User: My target is a bacterial DUF2853 family protein: MSKFDEKLATYEAALKKIDSKADMDLLRKVTKGLGPSIYNNDSNKVACSQKSEMERLVKNFCVKKLGVDQAAGEKAAAEVCAQYTERSKHRPVFYYLVVKNLGKESVYA

The starting design is an antibody Fv: VH: QITLKESGPTLVKPTQTLTLTCTFSGFSLDSIFEAVSWIRQPPGKALEWLASIWMEDRKNYNPSLKSRLTVTKDTSKNQVVLTMTNMDPVDTATYYCAREYDSRLDYWGQGTLVTVSS VL: DIQMTQSPSSLSTSVGDRVTITCRASQDVKNILAWYQQKPGKAPKLLIYSATSLQSGVASRFSGSGSGTDFTFTISSLQPEDVATYFCQQSFYQPETFGQGTKLEIK

The two are predicted to dock like this:
């Protein structure tokens, strides 16, 4: 089993606990889009309590990649924080939930 | 000026339920980066985090105590309430509420000593 | 749970001395680490957050360094009012956890 497949299996298990009907093809695409950062423990997690990290996520992912305005990105991030309650979260799972919250699956078509 | 203050009983009998209220001022839990956290310290021992409650009503509990803890808030009164069931003498500690902001506990209440004894 | 191991458990030194306290996390906690000072009968006071950032109103003789698993807290020149117990805390993983403390005394 590749290192990618091992990471993806971890993220699938985590996402299934949150949404039993989750789209695992979309999760695979989101995970692949994060590239080698998923193999670095410093960069493969999200903490909602960290202001600077959340600001970068909204700017660099929600606004730049997903194409929403700042307010919409902030709202989506906050709602996903309420949905995915562990203090330290898997970044691909968090990003998946943001994509679903904003209805931006087409970015990964 | 941010302040927090704990209130509730100082003496509880074994098996009883402890209810503590944190009354705070100078902030209103209006940021997703803000929480009120409960931390306890047994005499002469390390601090132990119990629970946190956030602006969007997200709640986090220490897994070792989760079945005994409930945290709620009333933002109109600037209050957070901790309930801990089935108290035991080992739960004797000073209980603090504190504000968490941006991953740090920057303001603490004075604490209240709760003694669990028959 | 993330274990936070502080060293030393107690320290006795002289006014003016440089004080160094270490904290080791059992897993990588990034820079999400804080240092607190606690005097007898008082609530903890935040000194350092994000491993290296000085909290507003805290004297500049206090500093922090490190990231990941190994962290250091330093008092550049010990003052009489610095007699206290010092704690590290990680808040990256749940439960957030504290070190056992280092009791600092003046000899």
């Amino acid at each position: 089993m590749s290192k990618f497949d091992e990471k993806l299996a971890t993220y699938e298990a985590a996402l299934k606990k949150i949404d039993s009907k989750a789209d695992m093809d979309l999760l695979r695409k989101v995970t692949k889009g994060l590239g080698p950062s998923i193999y670095n423990n410093d960069s493969n997690k999200v903490a909602c309590s960290q202001k600077s990290e959340m600001e970068r996520l909204v700017k660099n992912f929600c606004v730049k990649k997903l194409g929403v305005d700042q307010a919409a990105g902030e709202k989506a991030a906050a709602e996903v924080c309420a949905q995915y309650t562990e203090r330290s979260k898997h970044r691909p799972v968090f990003y998946y939930l943001v994509v679903k919250n904003l209805g931006k699956e087409s970015v990964y078509a | 000026q941010i302040t927090l203050k704990e209130s509730g009983p100082t003496l509880v009998k074994p098996t009883q339920t402890l209810t503590l209220t944190c009354t705070f001022s100078g902030f209103s839990l209006d940021s997703i980066f803000e929480a009120v956290s409960w931390i306890r310290q047994p005499p002469g021992k390390a601090l132990e985090w119990l629970a946190s409650i956030w602006m969007e009503d997200r709640k986090n509990y220490n897994p070792s105590l989760k079945s005994r803890l409930t945290v709620t808030k009333d933002t109109s009164k600037n209050q957070v309430v901790l309930t801990m069931t089935n108290m035991d003498p080992v739960d004797t500690a000073t209980y603090y509420c504190a504000r968490e902001y941006d991953s740090r506990l920057d303001y603490w209440g004075q604490g209240t000593l709760v003694t669990v004894s028959s | 749970d993330i274990q936070m191991t502080q060293s030393p458990s107690s320290l006795s030194t002289s006014v003016g001395d440089r004080v160094t306290i270490t904290c080791r996390a059992s897993q990588d906690v990034k820079n999400i680490l804080a240092w607190y000072q606690q005097k007898p009968g008082k609530a903890p006071k935040l000194l350092i957050y994000s491993a290296t950032s000085l909290q507003s109103g805290v004297a500049s003789r206090f500093s922090g360094s490190g990231s990941g698993t190994d962290f250091t807290f330093t008092i550049s020149s010990l003052q009489p009012e610095d007699v206290a117990t010092y704690f590290c805390q990680q808040s990256f993983y749940q439960p957030e956890t504290f070190g056992q403390g280092t009791k600092l005394e003046i000899k």

How does it sit on the target?

Expert: It has no reliable placement, so its contacts can't be named. Every structure and outcome here is a computer prediction, untested by experiment. H: and L: mark the antibody's heavy and light chains, and unprefixed residues are the target's. Numbering runs sequentially along each chain.

User: What does aspartate in place of H:Ser103 do?

Expert: This CDR-H3 serine has no assignable partner. The swap is predicted to weaken binding. The candidate also lacks a dependable pose, so contacts offer no explanation.

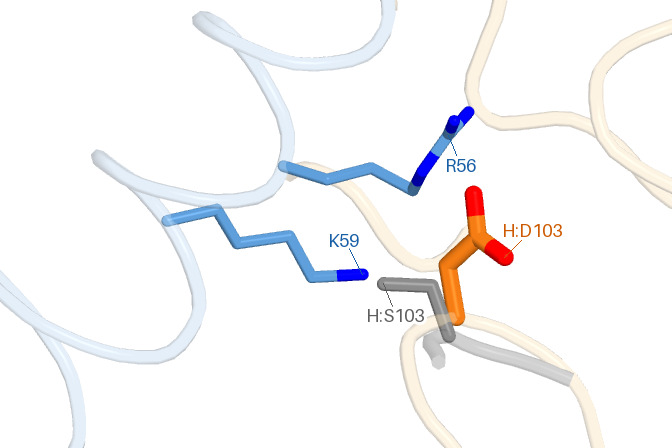
Aspartate in place of H:Ser103 near Arg56 and Lys59, with the old binder overlaid on the new pose, the old side chain gray, the new orange and target residues blue. These views use one predicted model apiece and draw its polar contacts as dashes; the text goes by what most predictions agree on, which may be fewer bonds.

User: And glycine in place of L:Pro95?

Expert: The proline is in CDR-L3, its contacts unknown. Predicted binding weakens, and the placement stays uncertain. Glycine may loosen a loop that proline restrains.

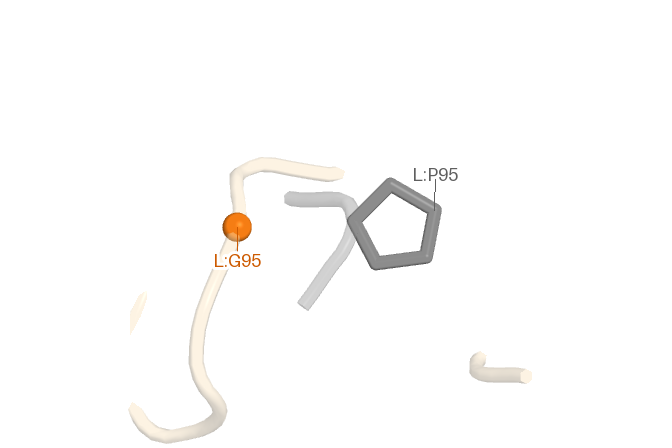
Glycine in place of L:Pro95, with no target residue close enough to draw.

User: What about glutamate in place of L:Phe92?

Expert: This ring, also in CDR-L3, has no defined partner either. The candidate is expected to bind more weakly than the start. Trading a hydrophobic surface for a charge could be costly, but there is no settled pose to show it.

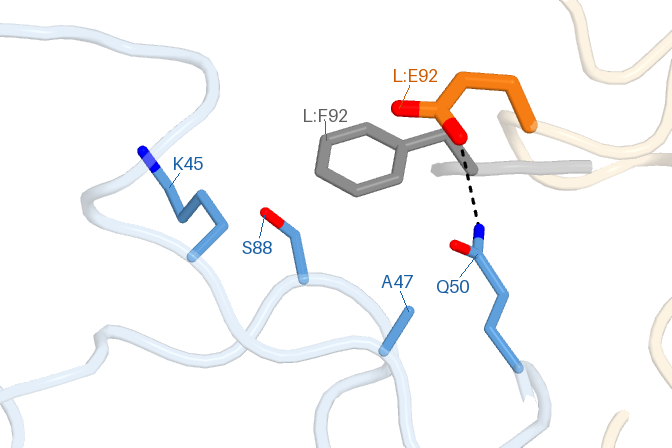
Glutamate in place of L:Phe92, with Lys45, Ala47, Gln50 and Ser88.

User: Leucine in place of H:Glu56?

Expert: What this CDR-H2 glutamate touches is unclear. The swap is predicted to strengthen binding, making this candidate the current lead. The antibody now takes a definite position, with leucine against Ala78 and Glu79 on a target helix. A nonpolar side chain probably suits the alanine and avoids repelling the target's glutamate.

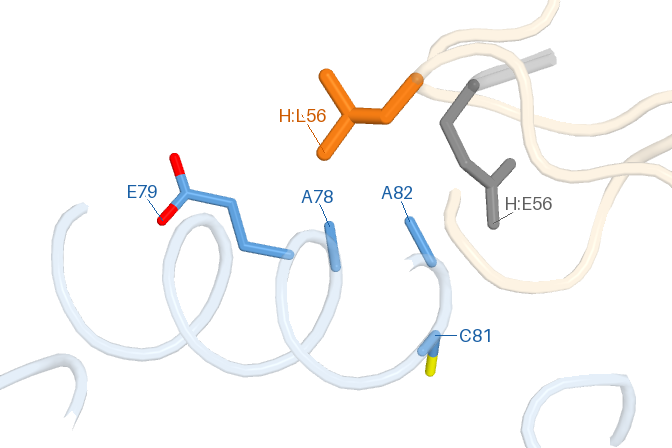
Leucine in place of H:Glu56, beside Ala78, Glu79 and Ala82.

User: Building on that, histidine in place of H:Asn60?

Expert: The asparagine, in CDR-H2, just grazes Thr85. Modelled binding weakens sharply, and the pose becomes unreliable. So light a contact hardly explains the loss, though the larger ring may fit poorly.

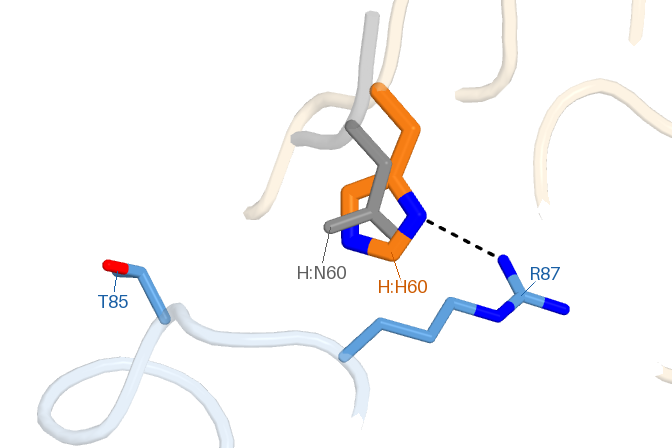
Histidine in place of H:Asn60, near Thr85 and Arg87.

User: How does serine in place of H:Trp54 fare?

Expert: This CDR-H2 tryptophan rests on Ser49 in a target loop. Replacing it is predicted to weaken binding greatly. No clear pose remains, perhaps because serine cannot fill the space the broad ring leaves.

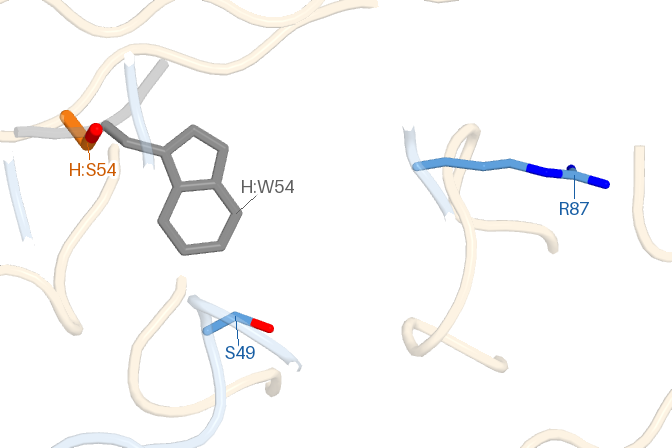
Serine in place of H:Trp54, with Ser49 and Arg87.

User: Take serine in place of H:Asp102 together with leucine in place of L:Phe92.

Expert: The CDR-H3 aspartate lies against Lys51 and hydrogen-bonds to its backbone, while the phenylalanine brushes Arg87. Together the swaps give much weaker predicted binding, with no trustworthy placement. Losing the backbone bond is a plausible cause, but this pair cannot separate the two effects.

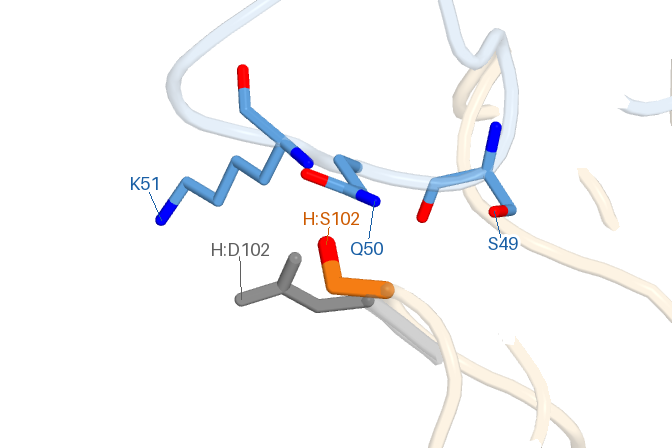
Serine in place of H:Asp102, overlaid on the earlier design's pose beside Ser49, Gln50 and Lys51.

User: What happens with arginine in place of L:Lys30?

Expert: The lysine, in CDR-L1, forms a salt bridge with Asp42. Arginine is predicted to strengthen binding and joins the current lead. It keeps the bridge, lies against Asn41 and Asp42, and hydrogen-bonds to the Asn41 backbone, so its broader charged group probably helps. Elsewhere, L:Phe92 and L:Tyr93 gain contact with Ser88, while H:Ile32 loses some packing.

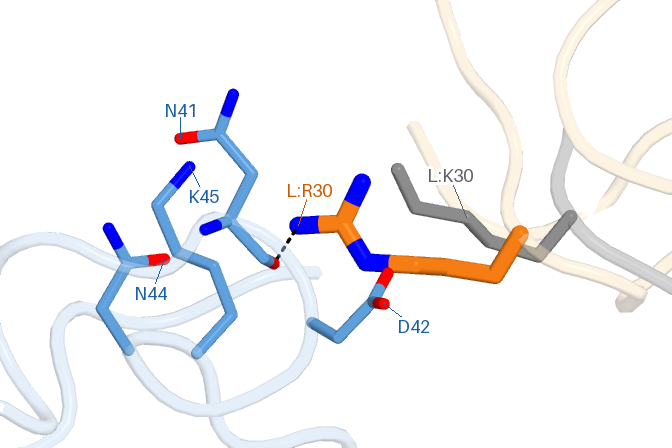
Arginine in place of L:Lys30, with Asn41, Asp42 and Lys45.

User: And leucine in place of H:Asp102, alone?

Expert: The aspartate still touches Lys51 and bonds to its backbone. Computed binding falls steeply, and the antibody loses its defined position. Leucine's side chain cannot accept a hydrogen bond, and the earlier serine is shorter and uncharged, which suggests the carboxylate matters.

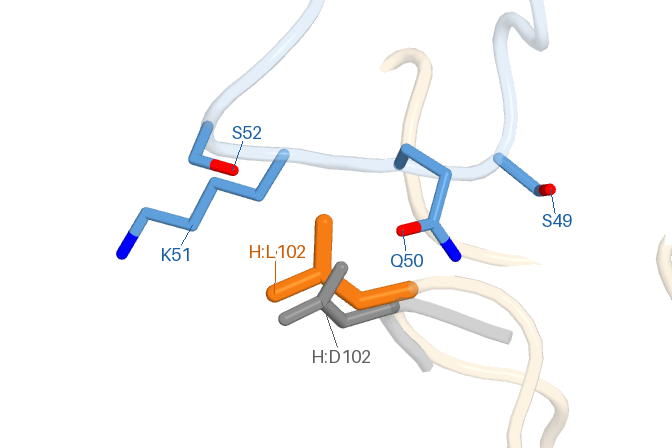
Leucine in place of H:Asp102, overlaid on the earlier design's pose near Ser49 through Ser52.

User: What about tyrosine in place of H:Asn60?

Expert: In the current lead, the asparagine hydrogen-bonds to the Thr85 backbone. The swap is predicted to weaken binding. Tyrosine leans on Thr85 and Arg87 and bonds to Lys89, but the backbone bond goes, as does that between L:Arg30 and Asn41. With histidine also faring poorly, a compact amide seems to fit better than a ring.

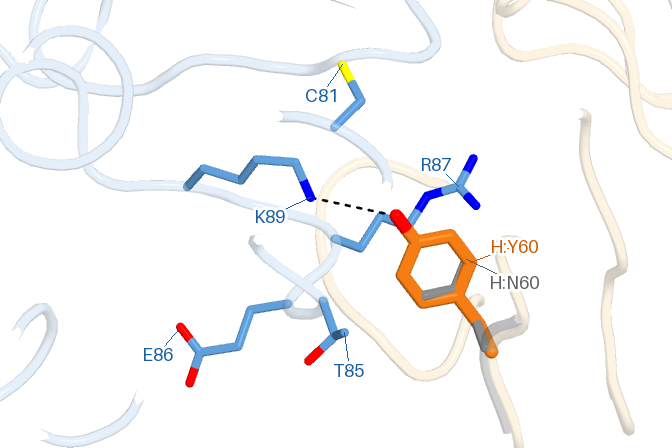
Tyrosine in place of H:Asn60, among Thr85, Arg87 and Lys89.

User: How about asparagine in place of H:Arg58, plus leucine in place of L:Glu96?

Expert: The CDR-H2 arginine touches Ala82 and sits near Lys89, another positive charge. The CDR-L3 glutamate lies against Arg87 and forms a salt bridge with it. This pair is predicted to strengthen binding greatly, and both swaps carry forward.

Asparagine keeps the Ala82 contact without the charge conflict, and leucine stays against Arg87 without the bridge. H:Ser52 gains a hydrogen bond to Arg87 and H:Phe33 meets Gln50 and Met54, though some packing is lost elsewhere. Less repulsion and a better fit around Arg87 may both contribute, but neither swap can be credited alone.

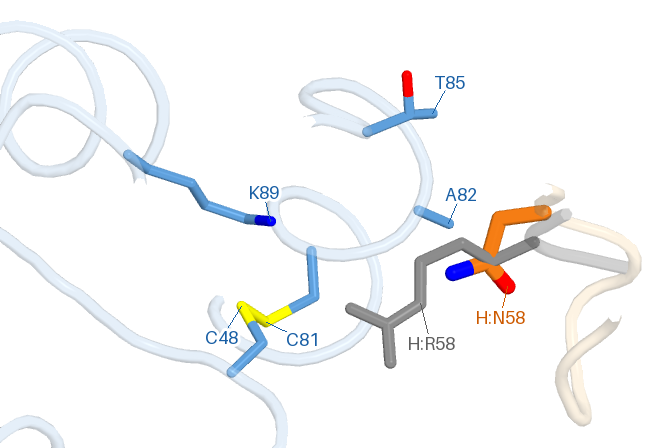
Asparagine in place of H:Arg58, near Ala82, Thr85 and Lys89.

User: Proline in place of L:Arg30?

Expert: The arginine now bridges to Asp42 and Glu53 and bonds to the backbones of Asp42 and Lys45, although the positive Arg91 is close. Binding is expected to weaken. Proline only touches Asp42, and the missing polar links probably outweigh any relief from repulsion.

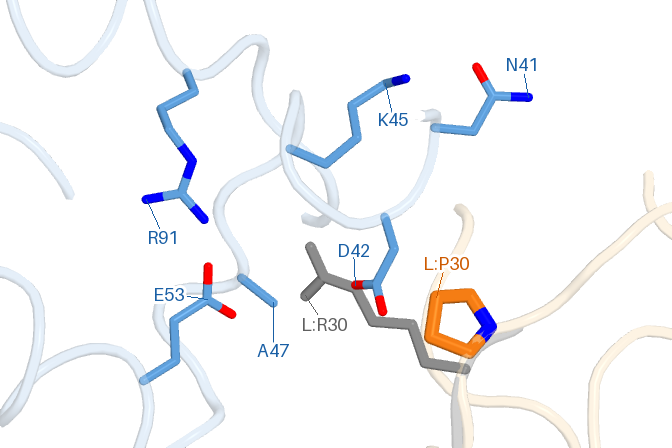
Proline in place of L:Arg30, with Asp42, Lys45, Glu53 and Arg91.

User: What does aspartate in place of H:Trp54 do?

Expert: The tryptophan still covers Ser49. A large drop in predicted binding follows the swap. Aspartate finds no lasting partner, and hydrogen bonds from H:Ser52 and H:Asn60 to Arg87 disappear. Taken with the serine candidate, this suggests the ring's bulk also supports neighbouring contacts.

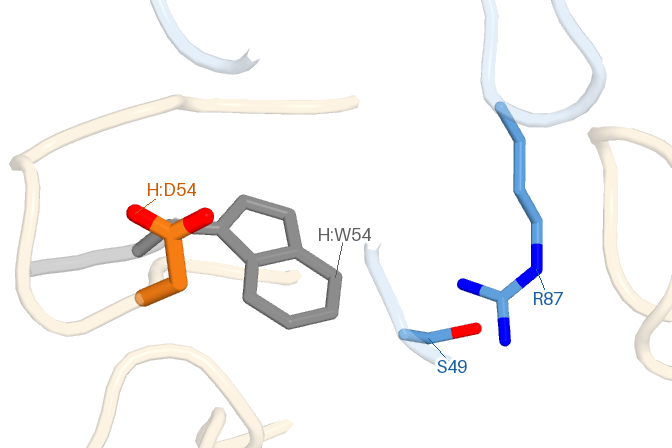
Aspartate in place of H:Trp54, beside Ser49 and Arg87.

User: And glutamate in place of H:Phe33 with histidine in place of L:Asn31?

Expert: The CDR-H1 phenylalanine nestles against Gln50, Lys51 and Met54, and the CDR-L1 asparagine skims Gln50. The candidate is predicted to bind far more weakly. Glutamate touches Ser49 and Lys51 and histidine hydrogen-bonds to Gln50, while L:Arg30 loses its bridge to Asp42. Lost aromatic packing may be responsible, though neither swap is tested alone.

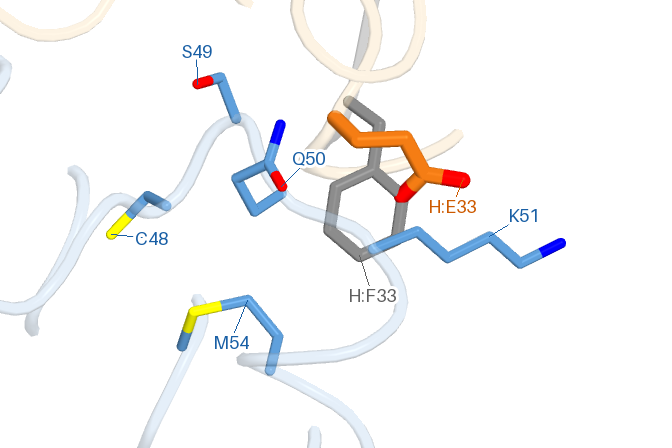
Glutamate in place of H:Phe33, with Ser49, Gln50, Lys51 and Met54.

User: Methionine in place of H:Leu56?

Expert: The leucine now sits on Ala78 and Ala82. Predicted binding is essentially unchanged, so the current lead keeps leucine. Methionine touches both alanines and also Glu79, while L:Phe92 leaves Ser88. Either hydrophobic side chain appears to cover this patch adequately.

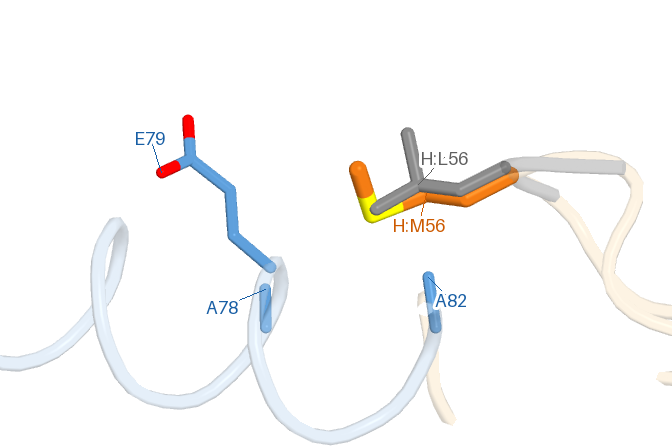
Methionine in place of H:Leu56, beside Ala78, Glu79 and Ala82.

User: How does phenylalanine in place of L:Leu96 compare?

Expert: The leucine lies along Arg87. The swap is predicted to weaken binding severely. Phenylalanine still touches Arg87, but that arginine loses its hydrogen bonds to H:Ser52 and H:Asn60. The larger, stiffer ring probably disturbs its fit between the chains.

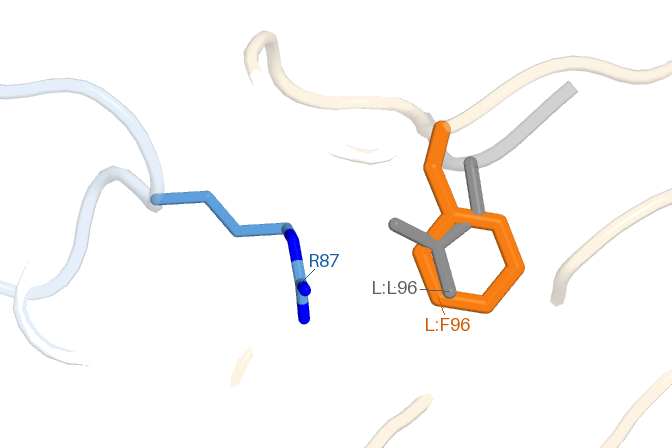
Phenylalanine in place of L:Leu96, next to Arg87.

User: What about glutamate in place of H:Ser52?

Expert: This CDR-H2 serine hydrogen-bonds to Arg87. Modelled binding strengthens, and the candidate becomes the current lead. Glutamate forms a salt bridge with Arg87, which gains hydrogen bonds with L:Ser91 and L:Gln94 while losing that with H:Asn60. Pairing the arginine's charge from the heavy-chain side likely accounts for the gain.

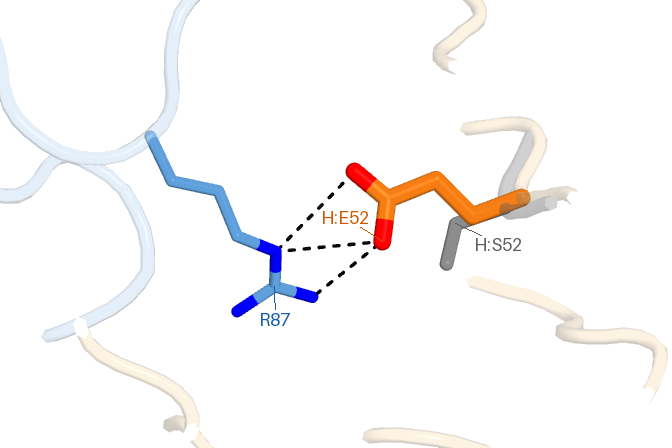
Glutamate in place of H:Ser52, next to Arg87.

User: Which candidate ranks highest overall?

Expert: That one, which is predicted to bind far more strongly than the start and has a confidently modelled interface. It carries the swaps to H:Glu52, H:Leu56, H:Asn58, L:Arg30 and L:Leu96.

Its sequences are: VH: QITLKESGPTLVKPTQTLTLTCTFSGFSLDSIFEAVSWIRQPPGKALEWLAEIWMLDNKNYNPSLKSRLTVTKDTSKNQVVLTMTNMDPVDTATYYCAREYDSRLDYWGQGTLVTVSS VL: DIQMTQSPSSLSTSVGDRVTITCRASQDVRNILAWYQQKPGKAPKLLIYSATSLQSGVASRFSGSGSGTDFTFTISSLQPEDVATYFCQQSFYQPLTFGQGTKLEIK

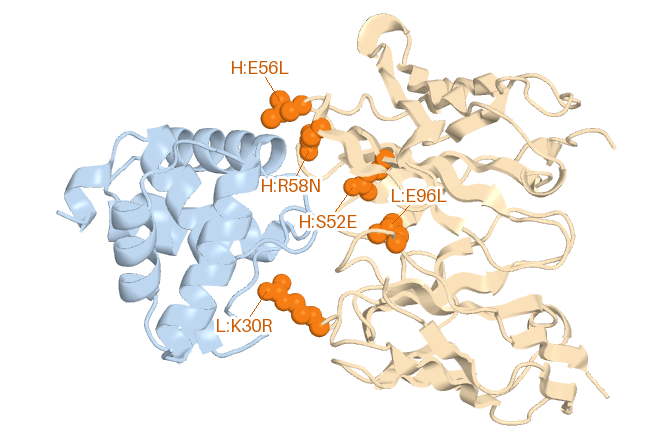
The whole final complex, with the target pale blue, the binder pale orange and side chains that differ from the start as orange spheres.

User: So what does this target want from a binder?

Expert: The predictions favor surrounding Arg87 with heavy-chain acids, H:Glu52 and H:Glu100, and a medium-sized hydrophobic side chain, L:Leu96. Nearby, the small amide of H:Asn60 suits the Thr85 backbone.

From Ser49 to Met54, they favor aromatic packing by H:Trp54 and H:Phe33, with hydrogen bonds from H:Asp102 to the Lys51 backbone and from H:Ser103 to Ser49 and Gln50. The helical patch at Ala78 and Ala82 takes H:Leu56 or methionine, beside the neutral H:Asn58. Asp42 and Glu53 pair with the positive L:Arg30, while the ring of L:Phe92 covers Lys45, Ala47 and Ser88.

The predictions argue against shrinking the tryptophan, removing the carboxylate of H:Asp102, or putting rings in place of H:Asn60 or L:Leu96. They also disfavor an acid facing Glu79 and, less certainly, a positive charge near Lys89. Extra contacts alone are a poor guide, since a larger side chain can touch more of the target while displacing hydrogen bonds.